# Mutations of a nanobody modelled against a Calothrix carrier domain-containing protein

Target, a carrier domain-containing protein from Calothrix: MNNLKTMNTIKTIFSDLGIPNNLLHKDNFLRKDLQLDSTETVEVALALKRQLGINMKLETSYDITLGQLCELVETSMLENIKNSS

Starting nanobody, numbered sequentially along the chain: QVQLVESGGGLVQAGDSLTLSCAASGRTFSIYIMGWFRQHPGKEREFVASIKLNSIRIYYADSVKGRFTISRDDVKNMVYLQMNSLKPEDTAVYYCAAKGPGFYPWREEEYDYWGQGTQVTVSS

Predicted complex (target, then binder):
């Protein structure tokens, strides 16, 4: 349930970059399959901060899938809940 | 700074094909998202297609999906719009435009550089 809501938010952000919805599958890699560049990676991180209140670095030495991004986002949201207590 | 010049417009029959070209001049062309927009008589300009990369970073308006193909040649600094199965409702002035990387490639206000336009007329 939360995973679906998080994934839908991420898909909307990527769709707003002009990536067709039929390519937004959990197994597709951000760089290899979706062709995300470094500028767009920063834009996505800023959109996630604006929409979900998380601070996360998407700068990695290796590519990740959309599903892996969703897991990282959910982990980051859980960290925010723990720290706000 | 980018200067854009469209060409290839003309009068064609319904069902025909036509290729529009957009020549870019100036600096590094490859960093821009390139788009095609069109303006029907008496209407607001509408999005047709955008391209960041020749592969999957291509987006089409629903009205042209499957009929139009956008492509780019970064060596020649050209953008192309191949228009197949043309219909009278495709009659419009077609504009080439350029924006930097970012969101909403279908929004005309995101585009900083514009060509003068080329007329496409499709008769029945």
């Amino acid at each position: 349930m939360n995973n679906l809501k998080t994934m839908n938010t991420i898909k909307t952000i990527f769709s707003d970059l002009g990536i067709p919805n039929n390519l937004l599958h959990k197994d597709n890699f951000l760089r290899k399959d979706l062709q995300l560049d470094s500028t767009e990676t920063v834009e996505v991180a800023l959109a996630l901060k604006r929409q979900l209140g998380i601070n996360m670095k998407l700068e990695t030495s290796y590519d990740i899938t959309l599903g892996q991004l969703c897991e990282l986002v959910e982990t980051s949201m859980l960290e925010n809940i723990k720290n706000s207590s | 700074q980018v200067q854009l010049v469209e060409s290839g417009g003309g009068l064609v029959q319904a069902g025909d094909s036509l290729t529009l070209s957009c020549a870019a001049s100036g600096r590094t062309f490859s960093i821009y998202i390139m788009g095609w927009f069109r303006q029907h008589p008496g209407k607001e300009r509408e999005f047709v297609a955008s391209i960041k990369l020749n592969s999957i970073r291509i987006y089409y308006a629903d009205s042209v999906k499957g009929r139009f193909t956008i492509s780019r040649d970064d060596v020649k600094n050209m953008v192309y719009l191949q228009m197949n199965s043309l219909k009278p409702e495709d009659t419009a002035v077609y504009y080439c435009a350029a924006k930097g990387p970012g969101f909403y490639p279908w929004r005309e206000e995101e585009y900083d550089y514009w060509g003068q336009g080329t007329q496409v007329t499709v008769s029945s």

All structures and binding outcomes below were computed, and none was measured.

## 1. P105V

In the starting design, which served as the first template, CDR3 residue Pro105 rested against the target's Leu17 and Gly18. P105V was predicted to weaken binding. Valine made no stable contact and the nanobody shifted, suggesting that proline's rigid ring helped hold the loop in place.

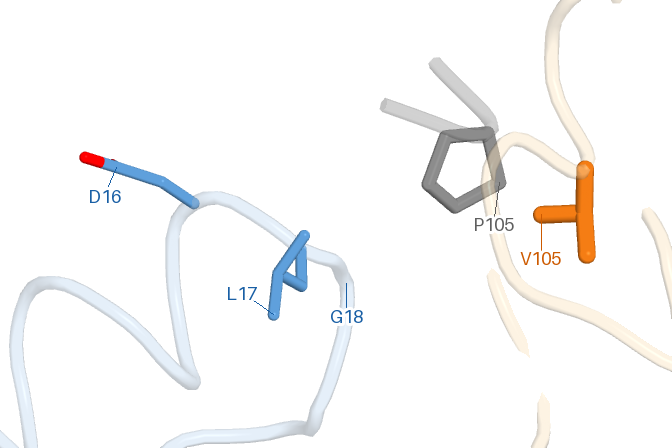
P105V near target Asp16, Leu17 and Gly18, with the old side chain gray, the new one orange and target residues blue. These views use one predicted model apiece and draw its polar contacts as dashes; the description keeps to bonds found in a majority of the models.

## 2. I56L and R57H

In CDR2, Ile56 touched target Leu23 and Gln35. Arg57 contacted Ile19 and Gln35, hydrogen-bonded to the Gln35 backbone and formed a salt bridge with Glu40. Predicted affinity was much lower with I56L and R57H, and no reliable complex emerged. Histidine, shorter and mostly uncharged, probably could not replace arginine, although the mutations were not separated.

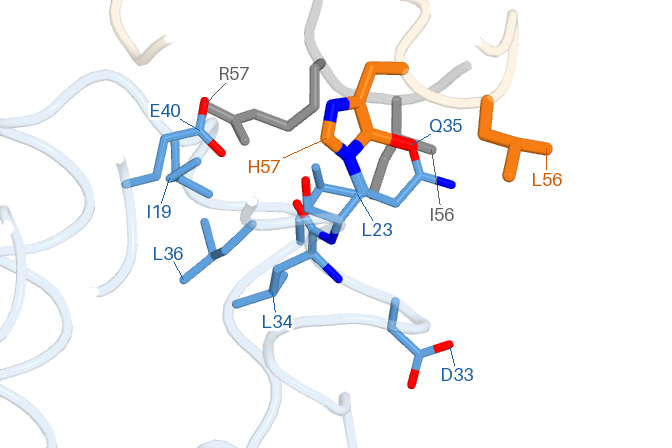
I56L and R57H near target Ile19, Leu23, Gln35 and Glu40.

## 3. Y59L

Tyr59 of CDR2 lay against target Gly18. The Y59L mutant was predicted to bind more tightly and became the template. Leucine reached both Gly18 and Pro20, while Ile56 lost its contact with target Leu23. A smaller aliphatic side chain may have fitted this nonpolar stretch of loop better.

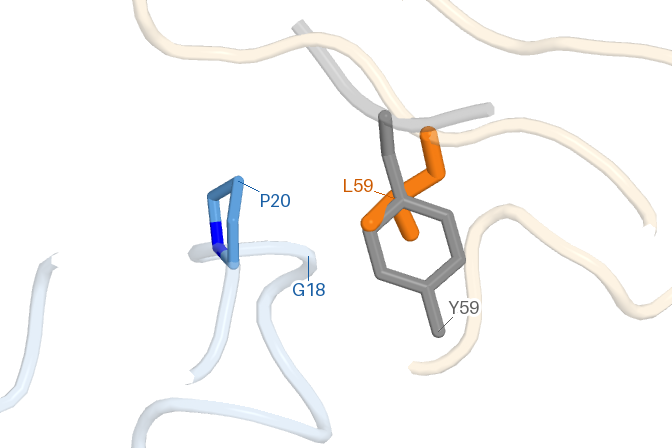
Y59L beside target Gly18 and Pro20.

## 4. Y32Q and G102N

Tyr32 of CDR1 had no stable target contact, and Gly102 of CDR3 only grazed target Leu17. Together, Y32Q and G102N were predicted to boost binding, and both entered the template. Gln32 brushed target Thr39. Asn102 settled against Glu40 and Glu43, hydrogen-bonding to Glu43 through both backbone and side chain, while nanobody Phe103 gained contact with Ala47. An amide plausibly suited this acidic helix, but this mutant alone could not apportion the credit.

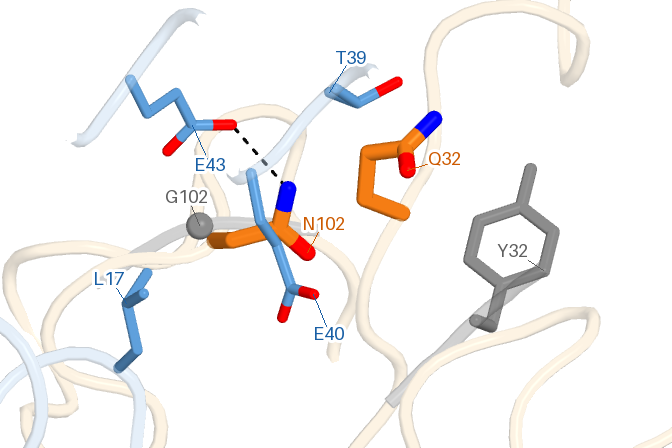
Y32Q and G102N near target Leu17, Thr39, Glu40 and Glu43.

## 5. R57Q and Y104T

Arg57 now touched target Gly18 and Ile19, bonded to the Leu34 and Gln35 backbone and paired with Glu40. Tyr104 of CDR3 lay against target Asp16, with backbone and side-chain hydrogen bonds. R57Q with Y104T was predicted to diminish binding sharply. The complex could not be modelled with confidence, and either the lost charge or the lost aromatic ring could have been responsible.

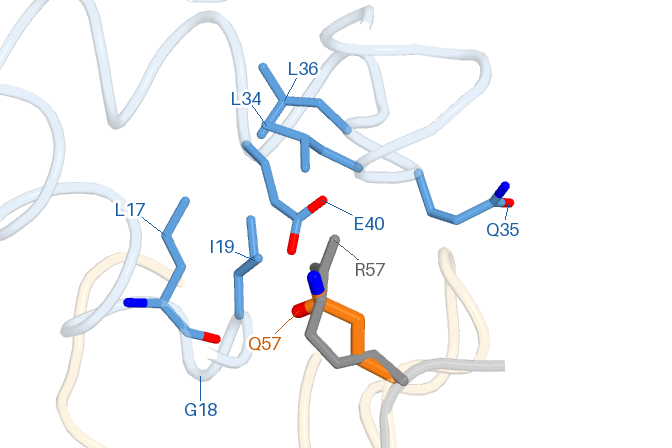
R57Q laid onto the template's pose, near target Ile19, Leu34, Gln35 and Glu40.

## 6. N102G and E110A

Asn102 contacted target Glu40 and bonded to Glu43, whereas Glu110, also in CDR3, had no persistent partner on the target. With N102G and E110A, predicted affinity was far lower. Gly102 merely skimmed Asp37, Thr39 and Glu40, Ala110 made no stable contact, and the nanobody moved. Loss of the Glu43 hydrogen bonds was the likelier cause, though an indirect effect of E110A remained possible.

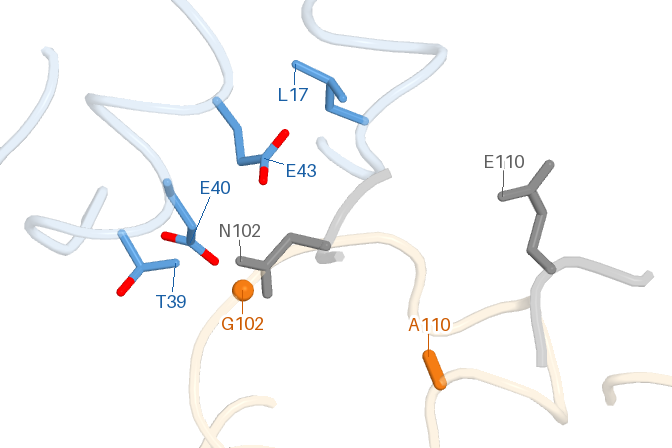
N102G and E110A, with target Leu17, Thr39, Glu40 and Glu43.

## 7. P101A

Pro101 of CDR3 made only glancing contact with target Glu43. P101A was predicted to strengthen binding and was carried into the template. Alanine touched Glu43 just as lightly, but nanobody Gln32 and Asn102 gained hydrogen bonds to target Thr39. Removing the ring may have let these neighbors settle against the helix.

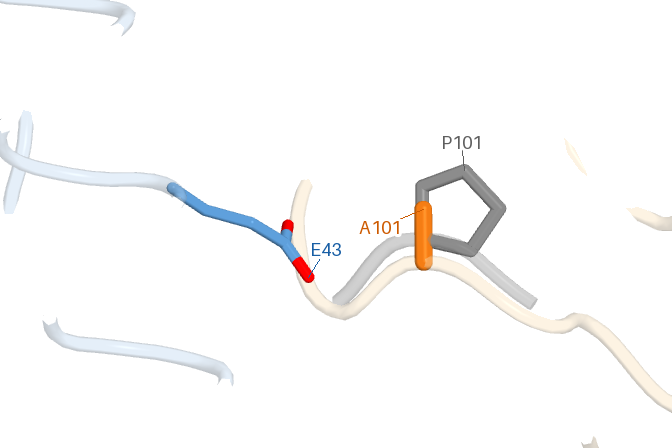
P101A beside target Glu43.

## 8. F29S and I56T

Phe29 of CDR1 lacked a stable target contact, and Ile56 rested on target Gln35. F29S with I56T left predicted affinity about the same, so the template was kept. Ser29 also stayed clear of the target. Thr56 hydrogen-bonded to Gln35, but the bonds from Gln32 and Asn102 to target Thr39 disappeared, perhaps offsetting any gain.

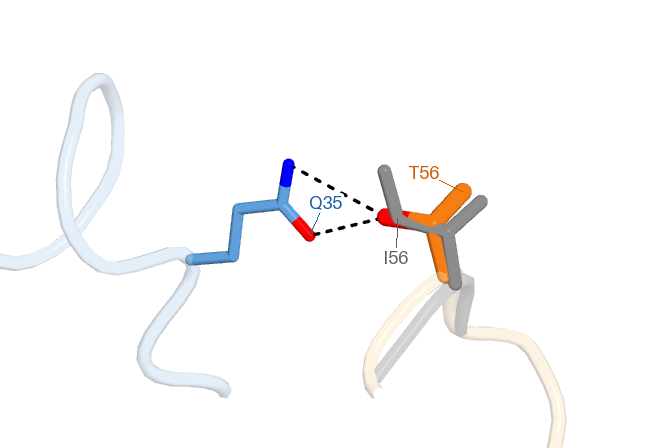
I56T beside target Gln35.

## 9. I56T and E110L

Here I56T, at the contact with target Gln35, was paired with E110L, at a position with no steady partner. The mutant was predicted to bind about as tightly as the template and was not adopted. Thr56 again bonded to Gln35, and the bonds to target Thr39 were again lost. Leu110 found no contact, suggesting that the glutamate it replaced mattered little.

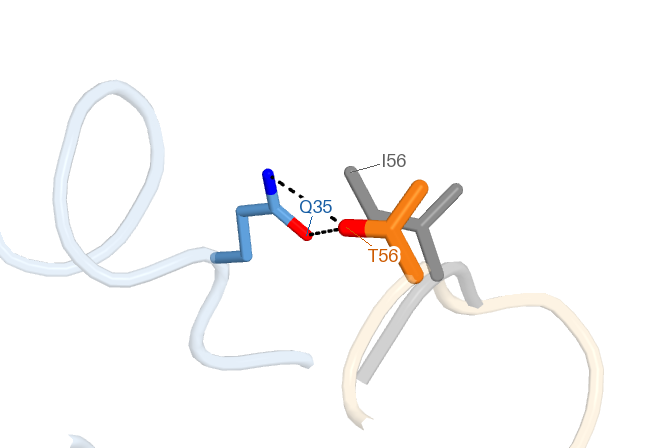
I56T with target Gln35.

## 10. N102F

Asn102 hydrogen-bonded to target Thr39 and Glu43 and lay against Glu40. N102F was predicted to weaken binding greatly. Phenylalanine touched the same residues without any hydrogen bonds, and nanobody Gln32 lost its hold on Thr39. Filling the space was apparently no substitute for polar bonding.

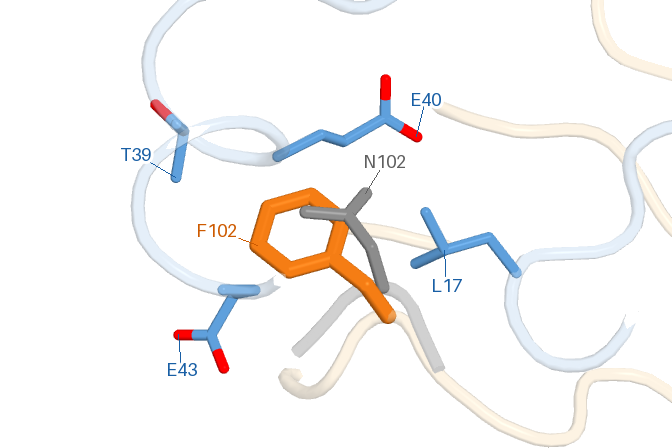
N102F near target Thr39, Glu40 and Glu43.

## 11. N102G

N102G alone removed the side chain that bonded to target Thr39 and Glu43. This mutant was predicted to bind far more weakly. Glycine only grazed Leu17 and Glu43, while nanobody Gln32 parted from Thr39 and Phe103 from Ala47. The result isolated the importance of Asn102, which seemed to support its neighbors' contacts as well as its own.

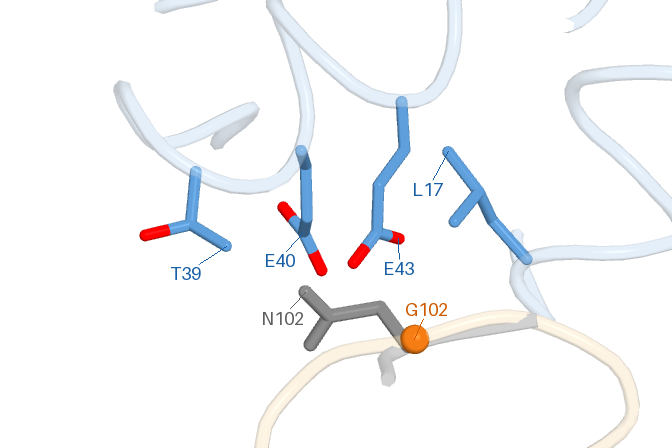
N102G near target Leu17, Thr39, Glu40 and Glu43.

## 12. F103W and P105Y

Phe103 of CDR3 nestled among target Ile13, Asp16, Leu17, Glu43 and Ala47, and Pro105 touched Leu17. F103W and P105Y together were predicted to diminish binding severely. No dependable binding mode was found. The larger rings may have crowded the site, or the loop may have needed its proline.

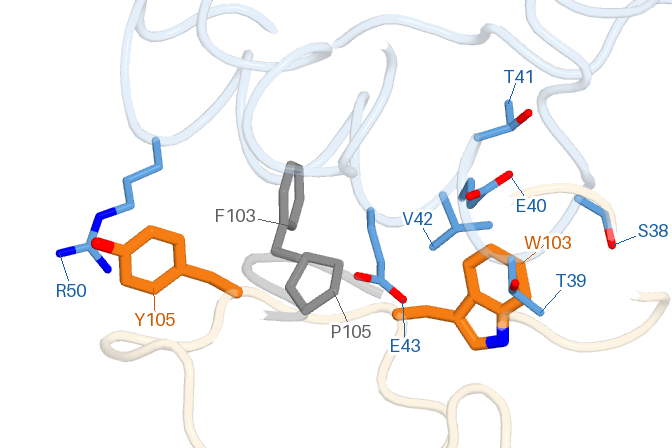
F103W and P105Y laid onto the template's pose, with target Thr39, Glu40, Glu43 and Arg50.

## 13. K52P and R57K

Lys52 of CDR2 formed a salt bridge with target Asp37 and touched Glu40. Arg57 paired with Glu40, touched Ile19 and bonded to the Leu34 and Gln35 backbone. Predicted affinity was much lower for K52P with R57K, and the nanobody could not be placed reliably. Proline removed a charge and may have distorted CDR2, while lysine lacked arginine's branched hydrogen-bonding head. Either could explain the result.

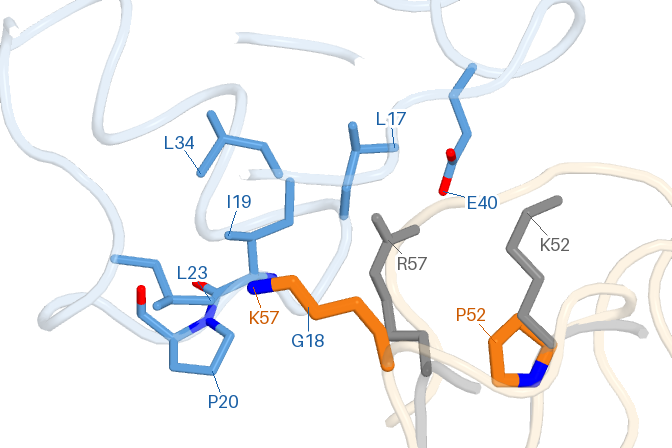
K52P and R57K laid onto the template's pose, near target Ile19, Leu34 and Glu40.

## 14. F29S

F29S alone altered a CDR1 residue that had no lasting target contact. Predicted binding was essentially unchanged, and the template stood. Serine likewise made no contact, although nanobody Arg57 picked up target Gly18. Position 29 appeared peripheral to the interface.

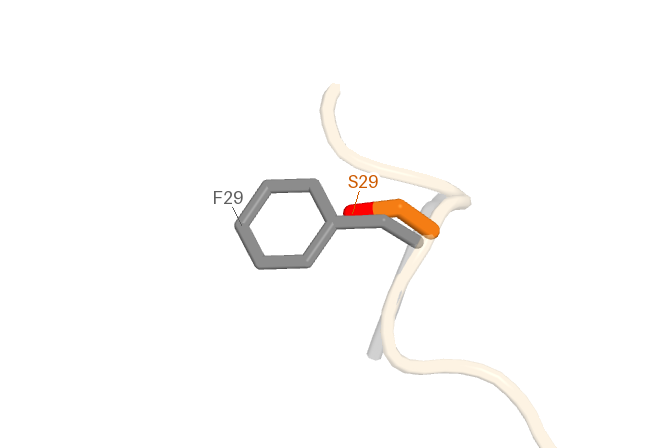
F29S, with no target residue close enough to be drawn.

## 15. I56T

On its own, I56T replaced the isoleucine lying against target Gln35. It was predicted to have little effect on binding and was not retained. Threonine hydrogen-bonded to Gln35, and this time the bonds to target Thr39 survived. The new bond therefore seemed worth about as much as the packing it replaced.

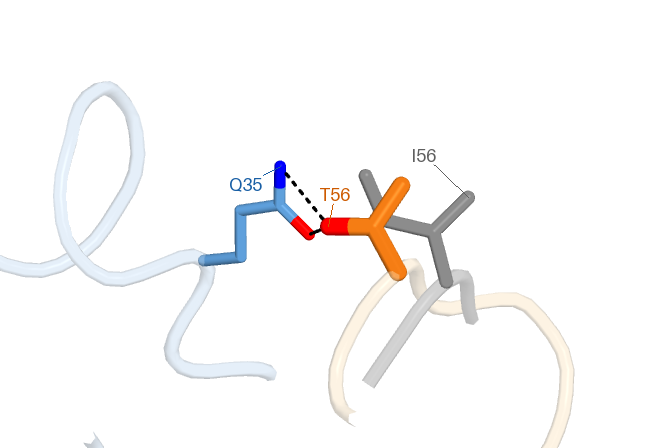
I56T next to target Gln35.

## 16. N102G and F103L

Asn102 bonded to target Thr39 and Glu43, and Phe103 spanned Ile13, Asp16, Leu17, Glu43 and Ala47. The N102G and F103L mutant was predicted to bind much more weakly. Gly102 made only faint contacts, and Leu103 kept just Asp16 and Leu17. Leucine appeared too small for the site, but N102G alone had already caused a large predicted loss.

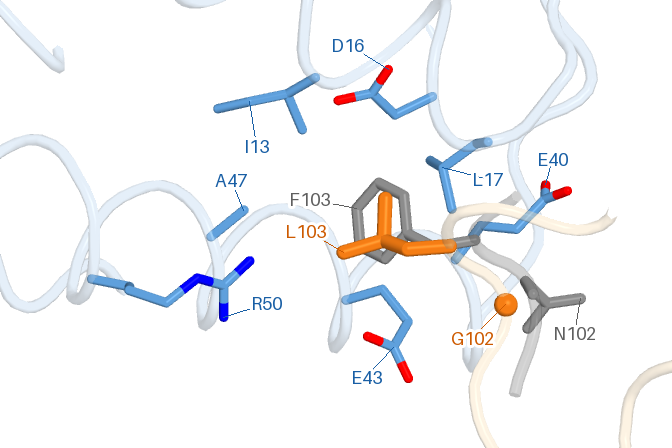
N102G and F103L near target Ile13, Asp16, Leu17, Glu43 and Ala47.

## 17. P105E

Pro105 rested on target Leu17. P105E was predicted to weaken binding drastically, and no credible complex was obtained. As with valine, losing the ring probably loosened the loop. Glutamate would also have brought a negative charge close to nonpolar Leu17 and acidic Asp16.

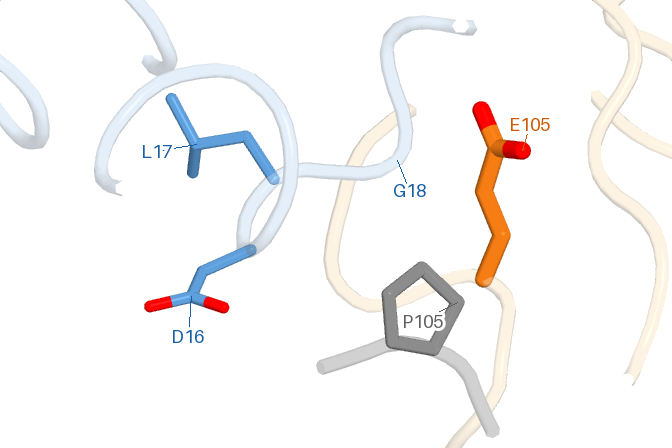
P105E near target Asp16, Leu17 and Gly18.

## 18. F103D and Y104F

Phe103 sat between the target helices carrying Leu17 and Glu43, and Tyr104 hydrogen-bonded to target Asp16. With F103D and Y104F, predicted affinity was far lower. Asp103 retained only Asp16 and lay near the like-charged Glu43. Phe104 kept its packing and backbone bond to Asp16 but lost the side-chain bond, and nanobody Pro105 left Leu17. An acid in a partly hydrophobic, acid-rimmed site was probably the greater problem, although neither mutation was tested alone.

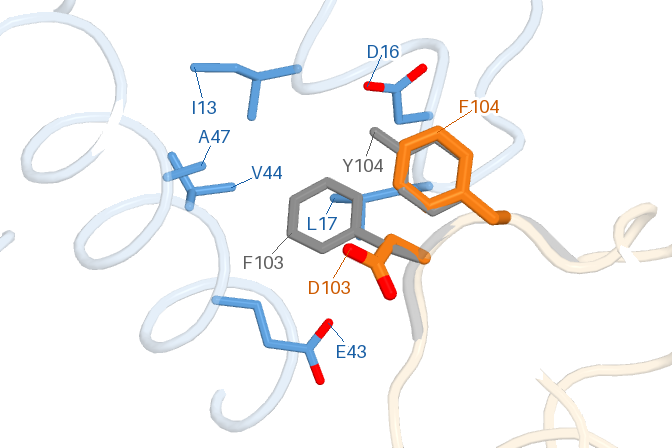
F103D and Y104F near target Ile13, Asp16, Leu17, Glu43 and Ala47.

## Final design and target preferences

The best design was mutant 7, carrying Y32Q, Y59L, P101A and G102N. It had a confidently modelled interface and was predicted to bind far more tightly than the starting nanobody.

Final sequence: QVQLVESGGGLVQAGDSLTLSCAASGRTFSIQIMGWFRQHPGKEREFVASIKLNSIRILYADSVKGRFTISRDDVKNMVYLQMNSLKPEDTAVYYCAAKGANFYPWREEEYDYWGQGTQVTVSS

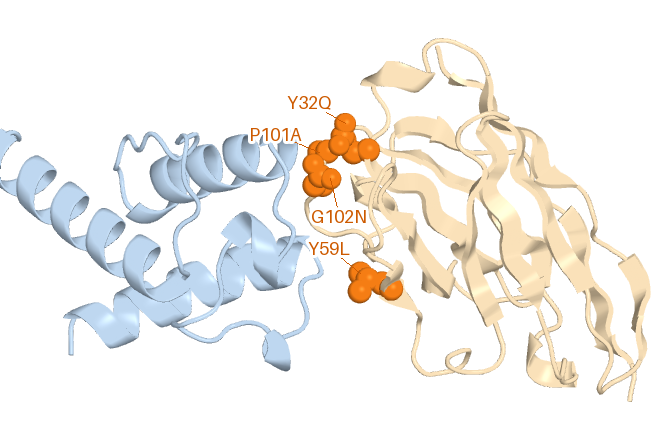
The final complex, with the target pale blue, the nanobody pale orange and side chains that differ from the start as orange spheres.

In CDR3, the predictions favored a small amide at 102, where asparagine bonded to target Thr39 and Glu43, and alanine over proline at 101. They also favored keeping Phe103 among target Ile13, Leu17 and Ala47, Tyr104 against Asp16, and Pro105 against Leu17. In CDR2, they favored leucine at 59 beside target Gly18 and retention of the positive Lys52 and Arg57 opposite Asp37 and Glu40. Gln32 of CDR1 bonded to target Thr39, though its contribution was never isolated. The evidence for nanobody positions 52, 57, 103 and 104 likewise came from paired mutations.

The models argued against glycine or phenylalanine at 102, replacement of Pro105, and new negative charges facing this acidic surface. They tolerated serine at 29, threonine at 56 and, alongside that threonine, leucine at 110, all without predicted benefit.